The target is the L,D-peptidoglycan transpeptidase YkuD (ErfK/YbiS/YcfS/YnhG family) from Hyphomicrobiales: MLPCALGKGGVTRAKCEGDGATPLGRFALGALYLRPDRGRRPRCGLPTRWMRPDDGWCDAPGDRLYNRPVRLPYPASHERMWRDDDVYDRVIDIRYNRGPIRPGRGSAIFMHLARPGFAPTAGCVALRRADLDRLLPRLGPGTLLVIGTDPRRFPLSRKQK

The starting design is an 88-residue minibinder: MKLYNKNFVVVLDKERKEVDIFALFYDKDKAFVGIHLERIPISKLDDVDDDDLIKKILGIDEDEELSEELKEYIKNNKELLKELLKEN

Modelled complex:
Amino acid sequence: MLPCALGKGGVTRAKCEGDGATPLGRFALGALYLRPDRGRRPRCGLPTRWMRPDDGWCDAPGDRLYNRPVRLPYPASHERMWRDDDVYDRVIDIRYNRGPIRPGRGSAIFMHLARPGFAPTAGCVALRRADLDRLLPRLGPGTLLVIGTDPRRFPLSRKQK
Amino acid sequence: MKLYNKNFVVVLDKERKEVDIFALFYDKDKAFVGIHLERIPISKLDDVDDDDLIKKILGIDEDEELSEELKEYIKNNKELLKELLKEN
Repeated sequence: MLPCALGKGGVTRAKCEGDGATPLGRFALGALYLRPDRGRRPRCGLPTRWMRPDDGWCDAPGDRLYNRPVRLPYPASHERMWRDDDVYDRVIDIRYNRGPIRPGRGSAIFMHLARPGFAPTAGCVALRRADLDRLLPRLGPGTLLVIGTDPRRFPLSRKQK
Repeated sequence: MKLYNKNFVVVLDKERKEVDIFALFYDKDKAFVGIHLERIPISKLDDVDDDDLIKKILGIDEDEELSEELKEYIKNNKELLKELLKEN
């Protein structure tokens, strides 16, 4: 079975900012963000952007840019996208709470690279580099990502709406 | 109709006349992530020159005929499907 790592708070349909949980549901994929210093651009059908050292992602629930990209320095709470480790060498926005954005319902939920041993995330979906890189040529704006508890109850494509 | 194995879900939607294929990733026994790989119209599914093993892996009934597009998809993606189906 292919592994992933999910949030240390488990999975939930009632996610809140800071709960460490991965949201259950169905999601479209947004942009792929890449470190320009960490290898060649892979083939991928997603909108692809080069990450910058001053890229951030706002996670302050009351901020007008909550759950949106920001440029650093930024006065409200945020994460820095340009990390010292390799976890964000590939980052895909899974568009959780991105349209419309509801304050406090959680932010910055990505698909990215797993740590050794698949250490739990703060809510993101983490895959091995080899697995994520094999998927990238197959991903595009129409790709559906499903997060659930029982694959035997996996919804039919029509019923997912 | 929904077909399942450990690394894939194949969803057969007879009303839309399409097959949707998802790769599955697991956080132990507690949760899964499914990533949509392909949507194939049923009118384009076909039986490929490949064996009963692929039908079993995809969970397709033995006596159900494959469309030409599914055959071609399996044929063109056989190594990727085999790699995704390997035990890690």

The site includes the target's N-terminus, its L144–G148 strand and the following loop, which carries P151 and F154. Binder strand 3 pairs with the N-terminal segment, and binder strand 4 with the target strand. All structures and binding outcomes here are computational predictions, not experimental measurements. Each step makes swaps in the current lead, initially the starting design.

## Step 1: L12F+Y26M+G34I

L12F+Y26M+G34I is disfavored by the calculation. Binder M26 keeps the tyrosine's backbone hydrogen bonds to target L2 and C4, and position 12 makes no lasting contact. On strand 4, I34 still pairs with target V146 and now also meets P151 and F154. The added bulk may crowd this loop, although its effect is not isolated.

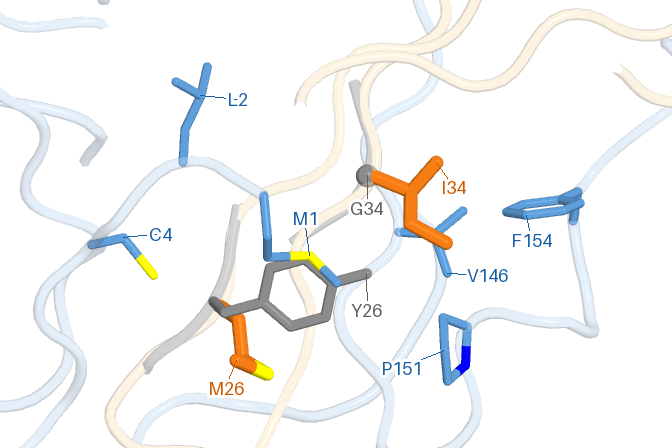
Y26M and G34I near target L2, C4, V146 and F154, with old side chains gray, new ones orange and target residues blue. The close-ups each come from a single predicted structure, whose polar contacts are dashed; the text counts only contacts that most of the models share.

## Step 2: D27V+G34K+N88E

Predicted affinity is much lower with D27V+G34K+N88E, and the binder cannot be placed reliably. In the lead, D27 touches target L6, G34 pairs with target V146, and N88 has no steady partner. Both replacements of G34 accompany a setback, suggesting that the paired strands leave little room there.

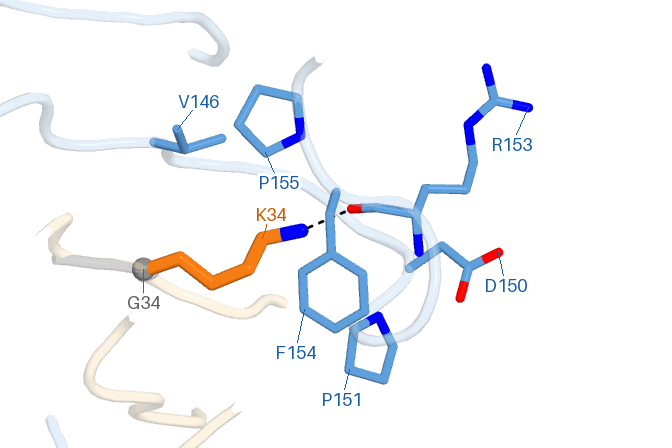
G34K beside target V146, P151 and F154.

## Step 3: E15L+E18D+L24F

The E15L+E18D+L24F variant is expected to be a weaker binder. On strand 3, F24 rests against target P151 and F154, which leucine only grazed, while binder Y4 loses target R152 and binder F22 loses target L144. The larger ring may displace its neighbors. Binder L15 and D18 make no lasting contact.

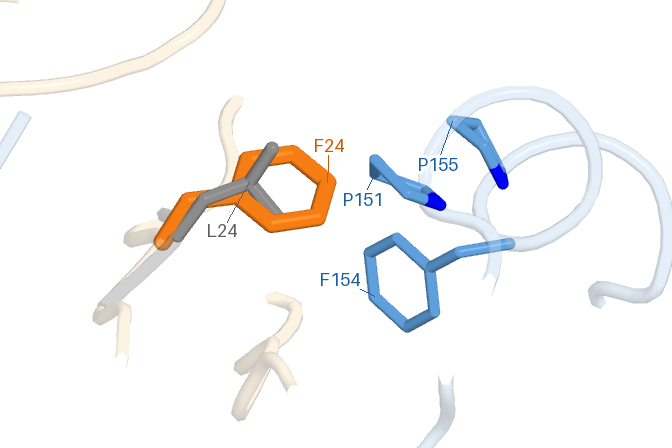
L24F beside target P151, F154 and P155.

## Step 4: K2L+F22W+N88M

K2L+F22W+N88M is predicted to be tolerated, but does not replace the lead. On strand 1, leucine cannot make K2's hydrogen bonds to the backbone of target R152 and F154. On strand 3, W22 adds contact with target V146, so gains and losses may cancel.

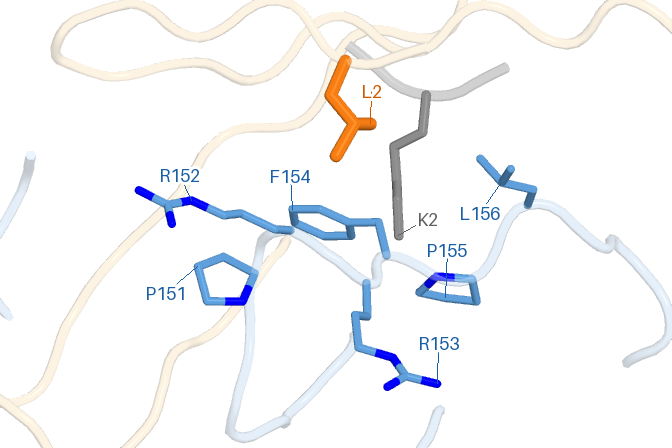
K2L beside target R152, R153 and F154.

## Step 5: V33K+E83G+L84K

With V33K+E83G+L84K, the modelled interface deteriorates sharply, leaving no trustworthy bound arrangement. Binder V33 lay against target V125 and L145, a nonpolar patch where burying a charge is probably costly. The other swaps remove no steady target contact but could destabilize helix 3.

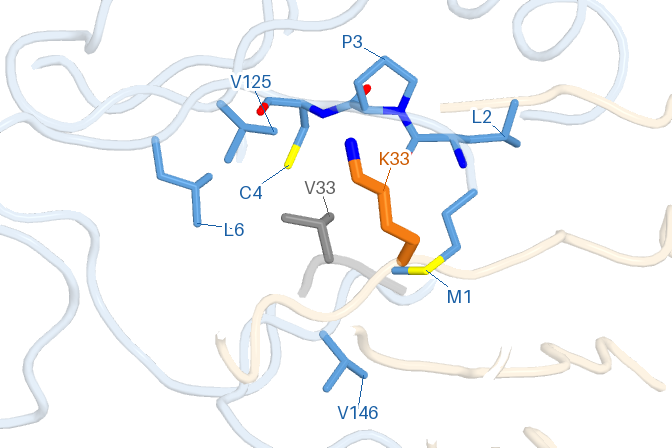
V33K, superimposed on the earlier design's pose, near target C4, L6 and V125.

## Step 6: F22Y+H36Q+D46E

F22Y+H36Q+D46E is favored by the calculation and becomes the current lead. On strand 4, Q36 keeps the main-chain pairing with target L144 and adds a side-chain hydrogen bond to that residue's backbone. The flexible amide plausibly secures the strand edge, though it cannot take sole credit. Binder Y22 retains target F154 but loses L144, and position 46 stays out of contact.

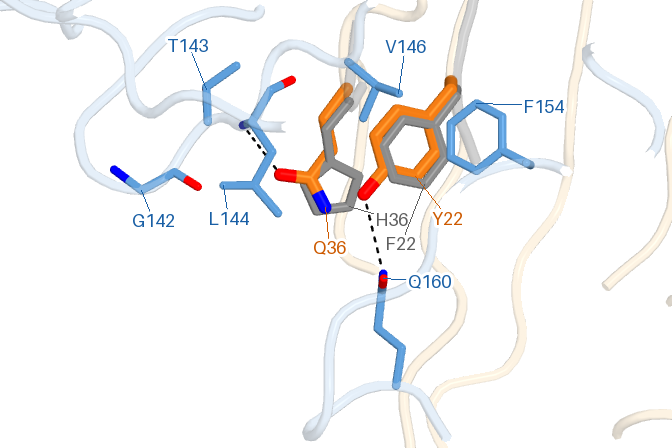
H36Q and F22Y near target T143, L144 and F154.

## Step 7: K71E+Y73K+E87N

Predicted affinity is essentially unchanged by K71E+Y73K+E87N, and the lead stands. These positions, in helix 3 and the tail beyond it, engage the target neither before nor after, which may explain why the altered charges matter little.

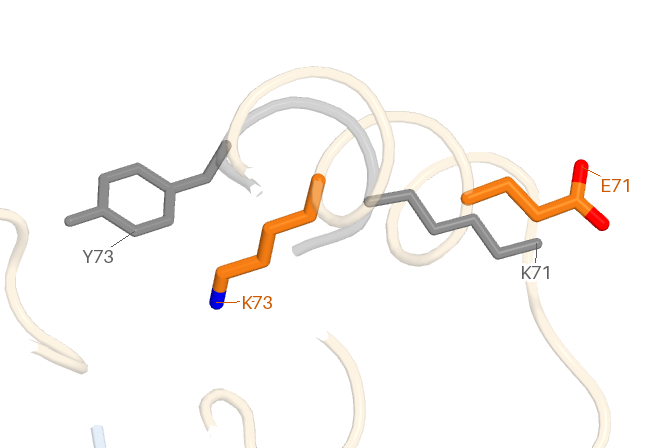
K71E and Y73K, with the old binder superimposed on the new pose and no target residue near enough to draw.

## Step 8: L3F+V33S+L37F

The calculation is indifferent to L3F+V33S+L37F, which is not kept. Binder S33 gives up valine's close fit against target L6, V125 and L145, while F37 touches target R138 as leucine did. Set beside step 5, this suggests that position 33 accepts a small neutral group more readily than a long charged one.

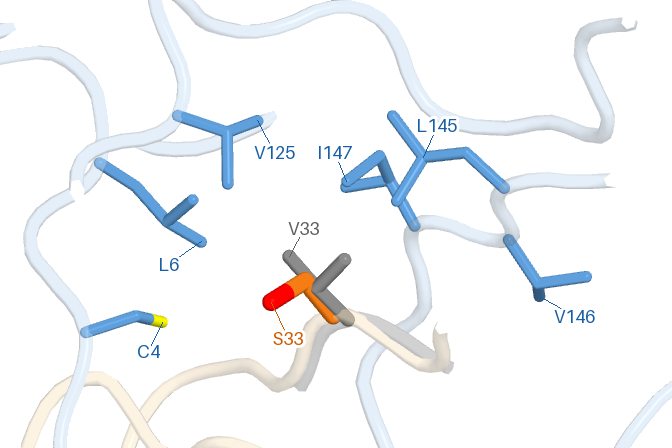
V33S among target L6, V125 and L145.

## Step 9: L3F+F32Y+L58F

L3F+F32Y+L58F is predicted to be tolerated, leaving the lead in place. On strand 4, Y32 reproduces phenylalanine's contacts with target V146, G148–P151 and F154, presumably because the aromatic ring is preserved. Neither new phenylalanine holds onto the target.

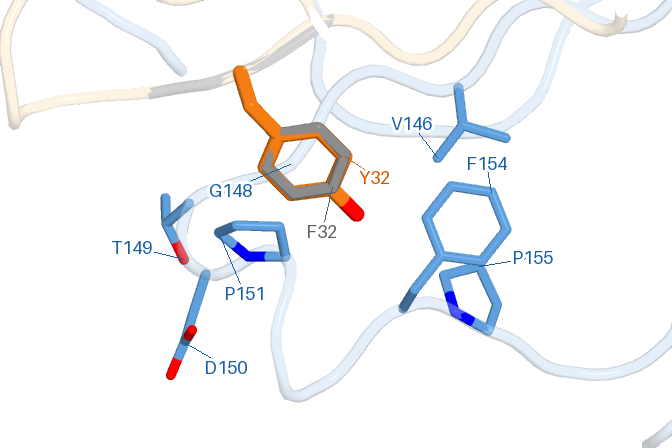
F32Y against target V146, G148, P151 and F154.

## Step 10: F25M+F32E+V33I

The calculation strongly disfavors F25M+F32E+V33I and finds no dependable complex. In the lead, F25 on strand 3 nestles among target L2, C4, L127 and L135, and F32 lies against the target's P151 loop. Removing both rings, one in exchange for a charge, seems a likelier cause than the conservative V33I.

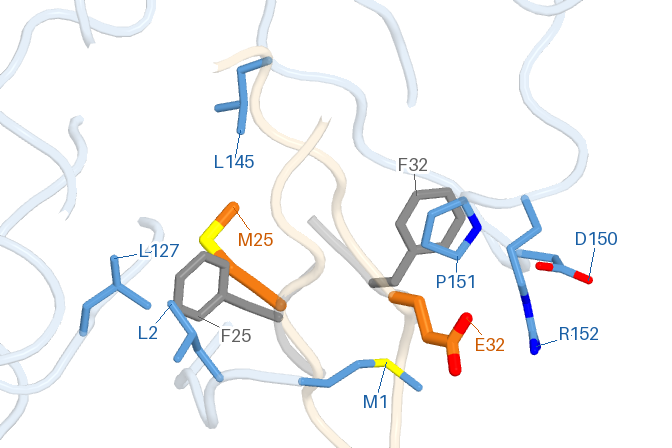
F32E and F25M near target L2, L127, D150 and P151.

## Step 11: F25V+F32S+I35Y

F25V+F32S+I35Y is predicted to be severely damaging, and the binder's placement becomes uncertain. Valine and serine are probably too small to fill the spaces the rings occupied. Tyrosine may also fit poorly where binder I35 met target M111, L135 and L145.

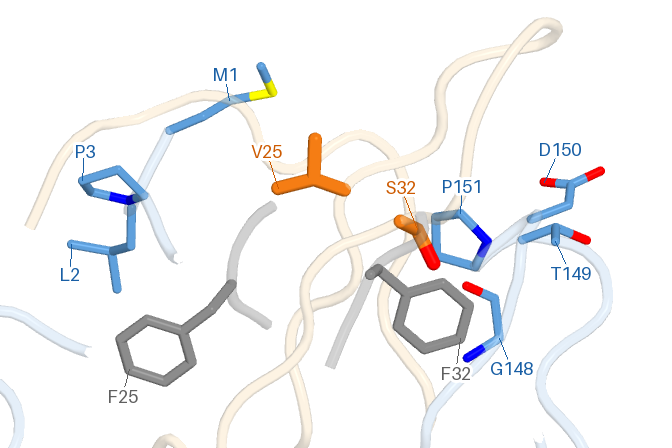
F32S and F25V, overlaid on the earlier design's pose, near target L2, G148 and P151.

## Step 12: V11I+Y73K+N77L

The modelled interface improves greatly with V11I+Y73K+N77L, which becomes the current lead. On strand 2, I11 keeps target F154 and L156 but loses Q160. Helix 3 now joins the interface: binder K73 and E69 touch target L2, and E69 forms a salt bridge with target R128. Like charges also approach, with these two residues near target R134 and D131, respectively.

Y73K brought no gain with its step 7 partners. Binder L77 has no steady target contact but might help position the helix, although the contributions cannot be separated.

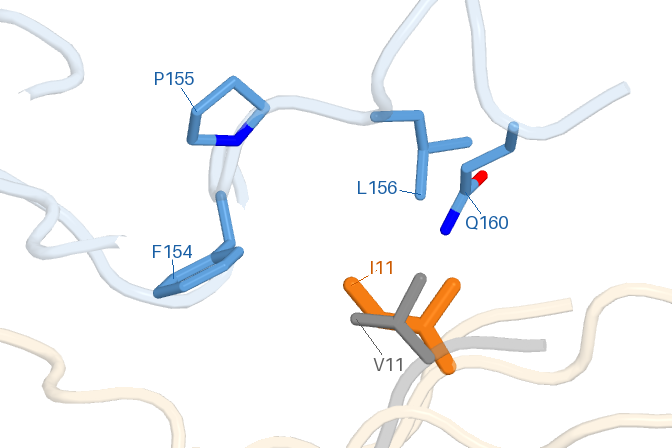
V11I beside target F154, L156 and Q160.

## Step 13: Y22W+G59D+I60Q

Y22W+G59D+I60Q is expected to give a far weaker binder. W22 gains contact with target L145 and V146, but the binder loop loses G59's backbone hydrogen bond to target R134. Tryptophan was tolerated in step 4, so suspicion falls on the loop, which may need glycine's flexibility or isoleucine's nonpolar bulk.

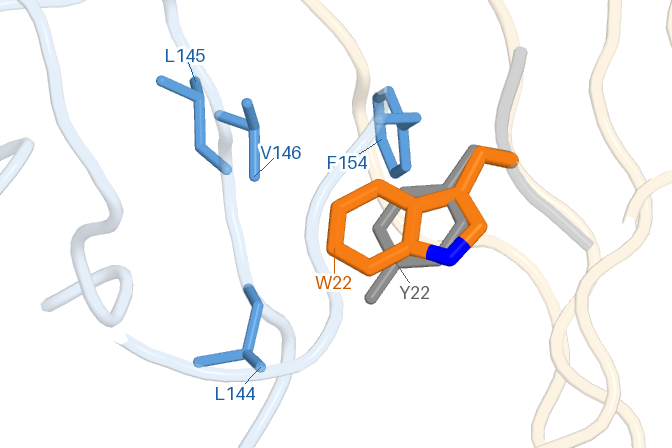
Y22W against target L144, L145, V146 and F154.

## Step 14: D13N+K30H+I57E

Predicted affinity is lower after D13N+K30H+I57E. On strand 2, N13 loses aspartate's contact with target Q160, while binder positions 30 and 57 remain marginal. Binder G59 again loses its bond to target R134, perhaps because the new charge in helix 2 unsettles the adjoining loop.

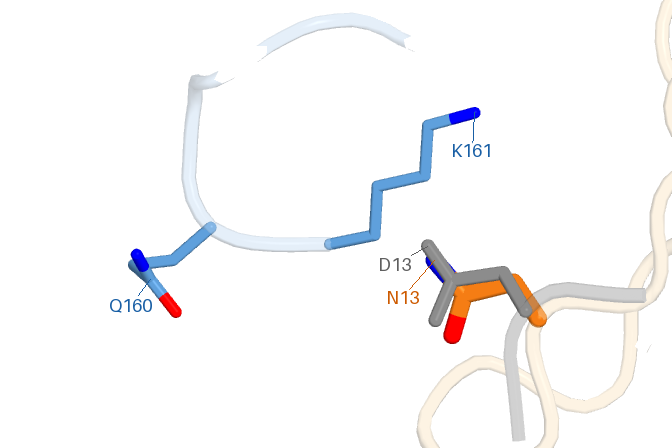
D13N near target Q160 and K161.

## Step 15: V9F+F32Y+Q36H

The modelled interface deteriorates with V9F+F32Y+Q36H. Restoring binder H36 removes the extra hydrogen bond to target L144, consistent with step 6. On strand 2, F9 reaches target P151, while binder Y32 loses target V146, D150 and F154. Since Y32 fitted in step 9, the two rings may be competing for space.

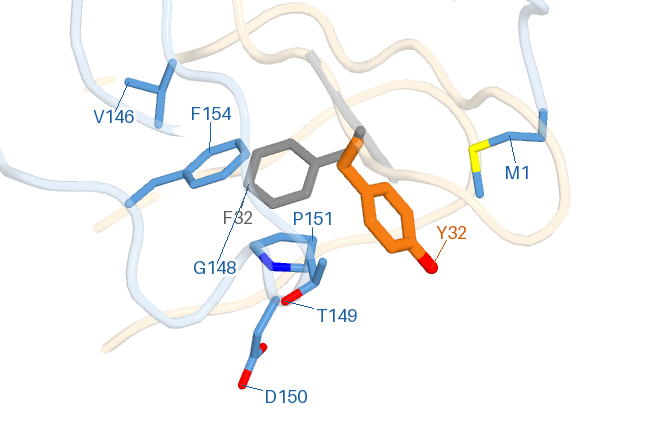
F32Y near target M1, T149, P151 and F154.

## Step 16: Y4D+K6Y+D27T

Y4D+K6Y+D27T is heavily disfavored by the calculation. On strand 1, D4 loses tyrosine's hold on target P151 and R152, and nearby binder K2 loses its hydrogen bonds to the same loop. Binder position 6 also releases target M1. T27 adds contact with target C4, apparently too little to offset the loosened strand.

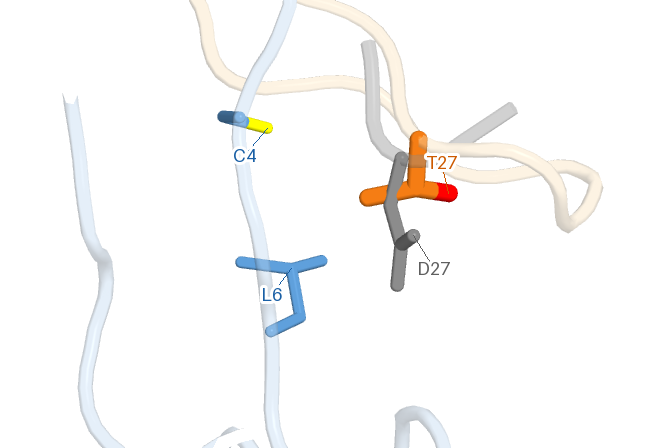
D27T beside target C4 and L6.

## The final design

The best design carries F22Y+H36Q+D46E and V11I+Y73K+N77L, and its predicted affinity is much higher than at the start, with a confidently modelled interface.

Its sequence is: MKLYNKNFVVILDKERKEVDIYALFYDKDKAFVGIQLERIPISKLEDVDDDDLIKKILGIDEDEELSEELKEKIKNLKELLKELLKEN

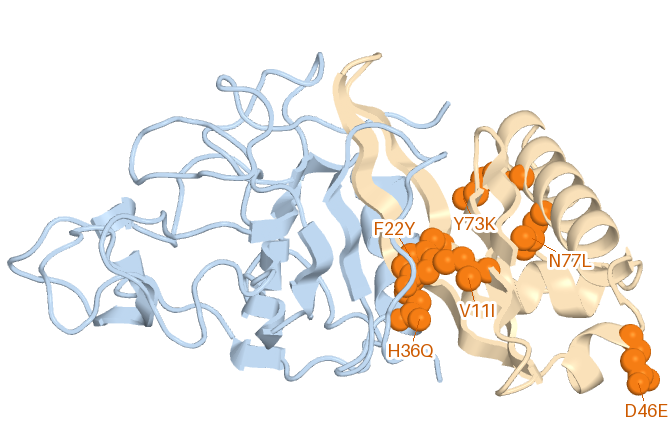
The final complex, with the target pale blue, the binder pale orange and side chains that differ from the start as orange spheres.

Because the swaps came in groups, preferences at single positions remain inferences. The predictions favor a binder that pairs its backbone with the target through positions 26, 32, 34 and 36. Around this frame they favor aromatic rings at binder positions 4, 25 and 32, glycine at 34, a small uncharged residue at 33, and aliphatic side chains at 11 and 35. Polar support comes from binder K2 and Q36, which bond to the target backbone, G59, which bonds to target R134, and E69, which pairs with target R128.

The predictions argue against charges at binder positions 32–34, added bulk at 9, 24 or 34 beside target P151 and F154, loss of the anchoring rings, and acidic swaps at 57 and 59. Extra contacts alone do not ensure higher predicted affinity, since several disfavored variants gain new ones while losing others.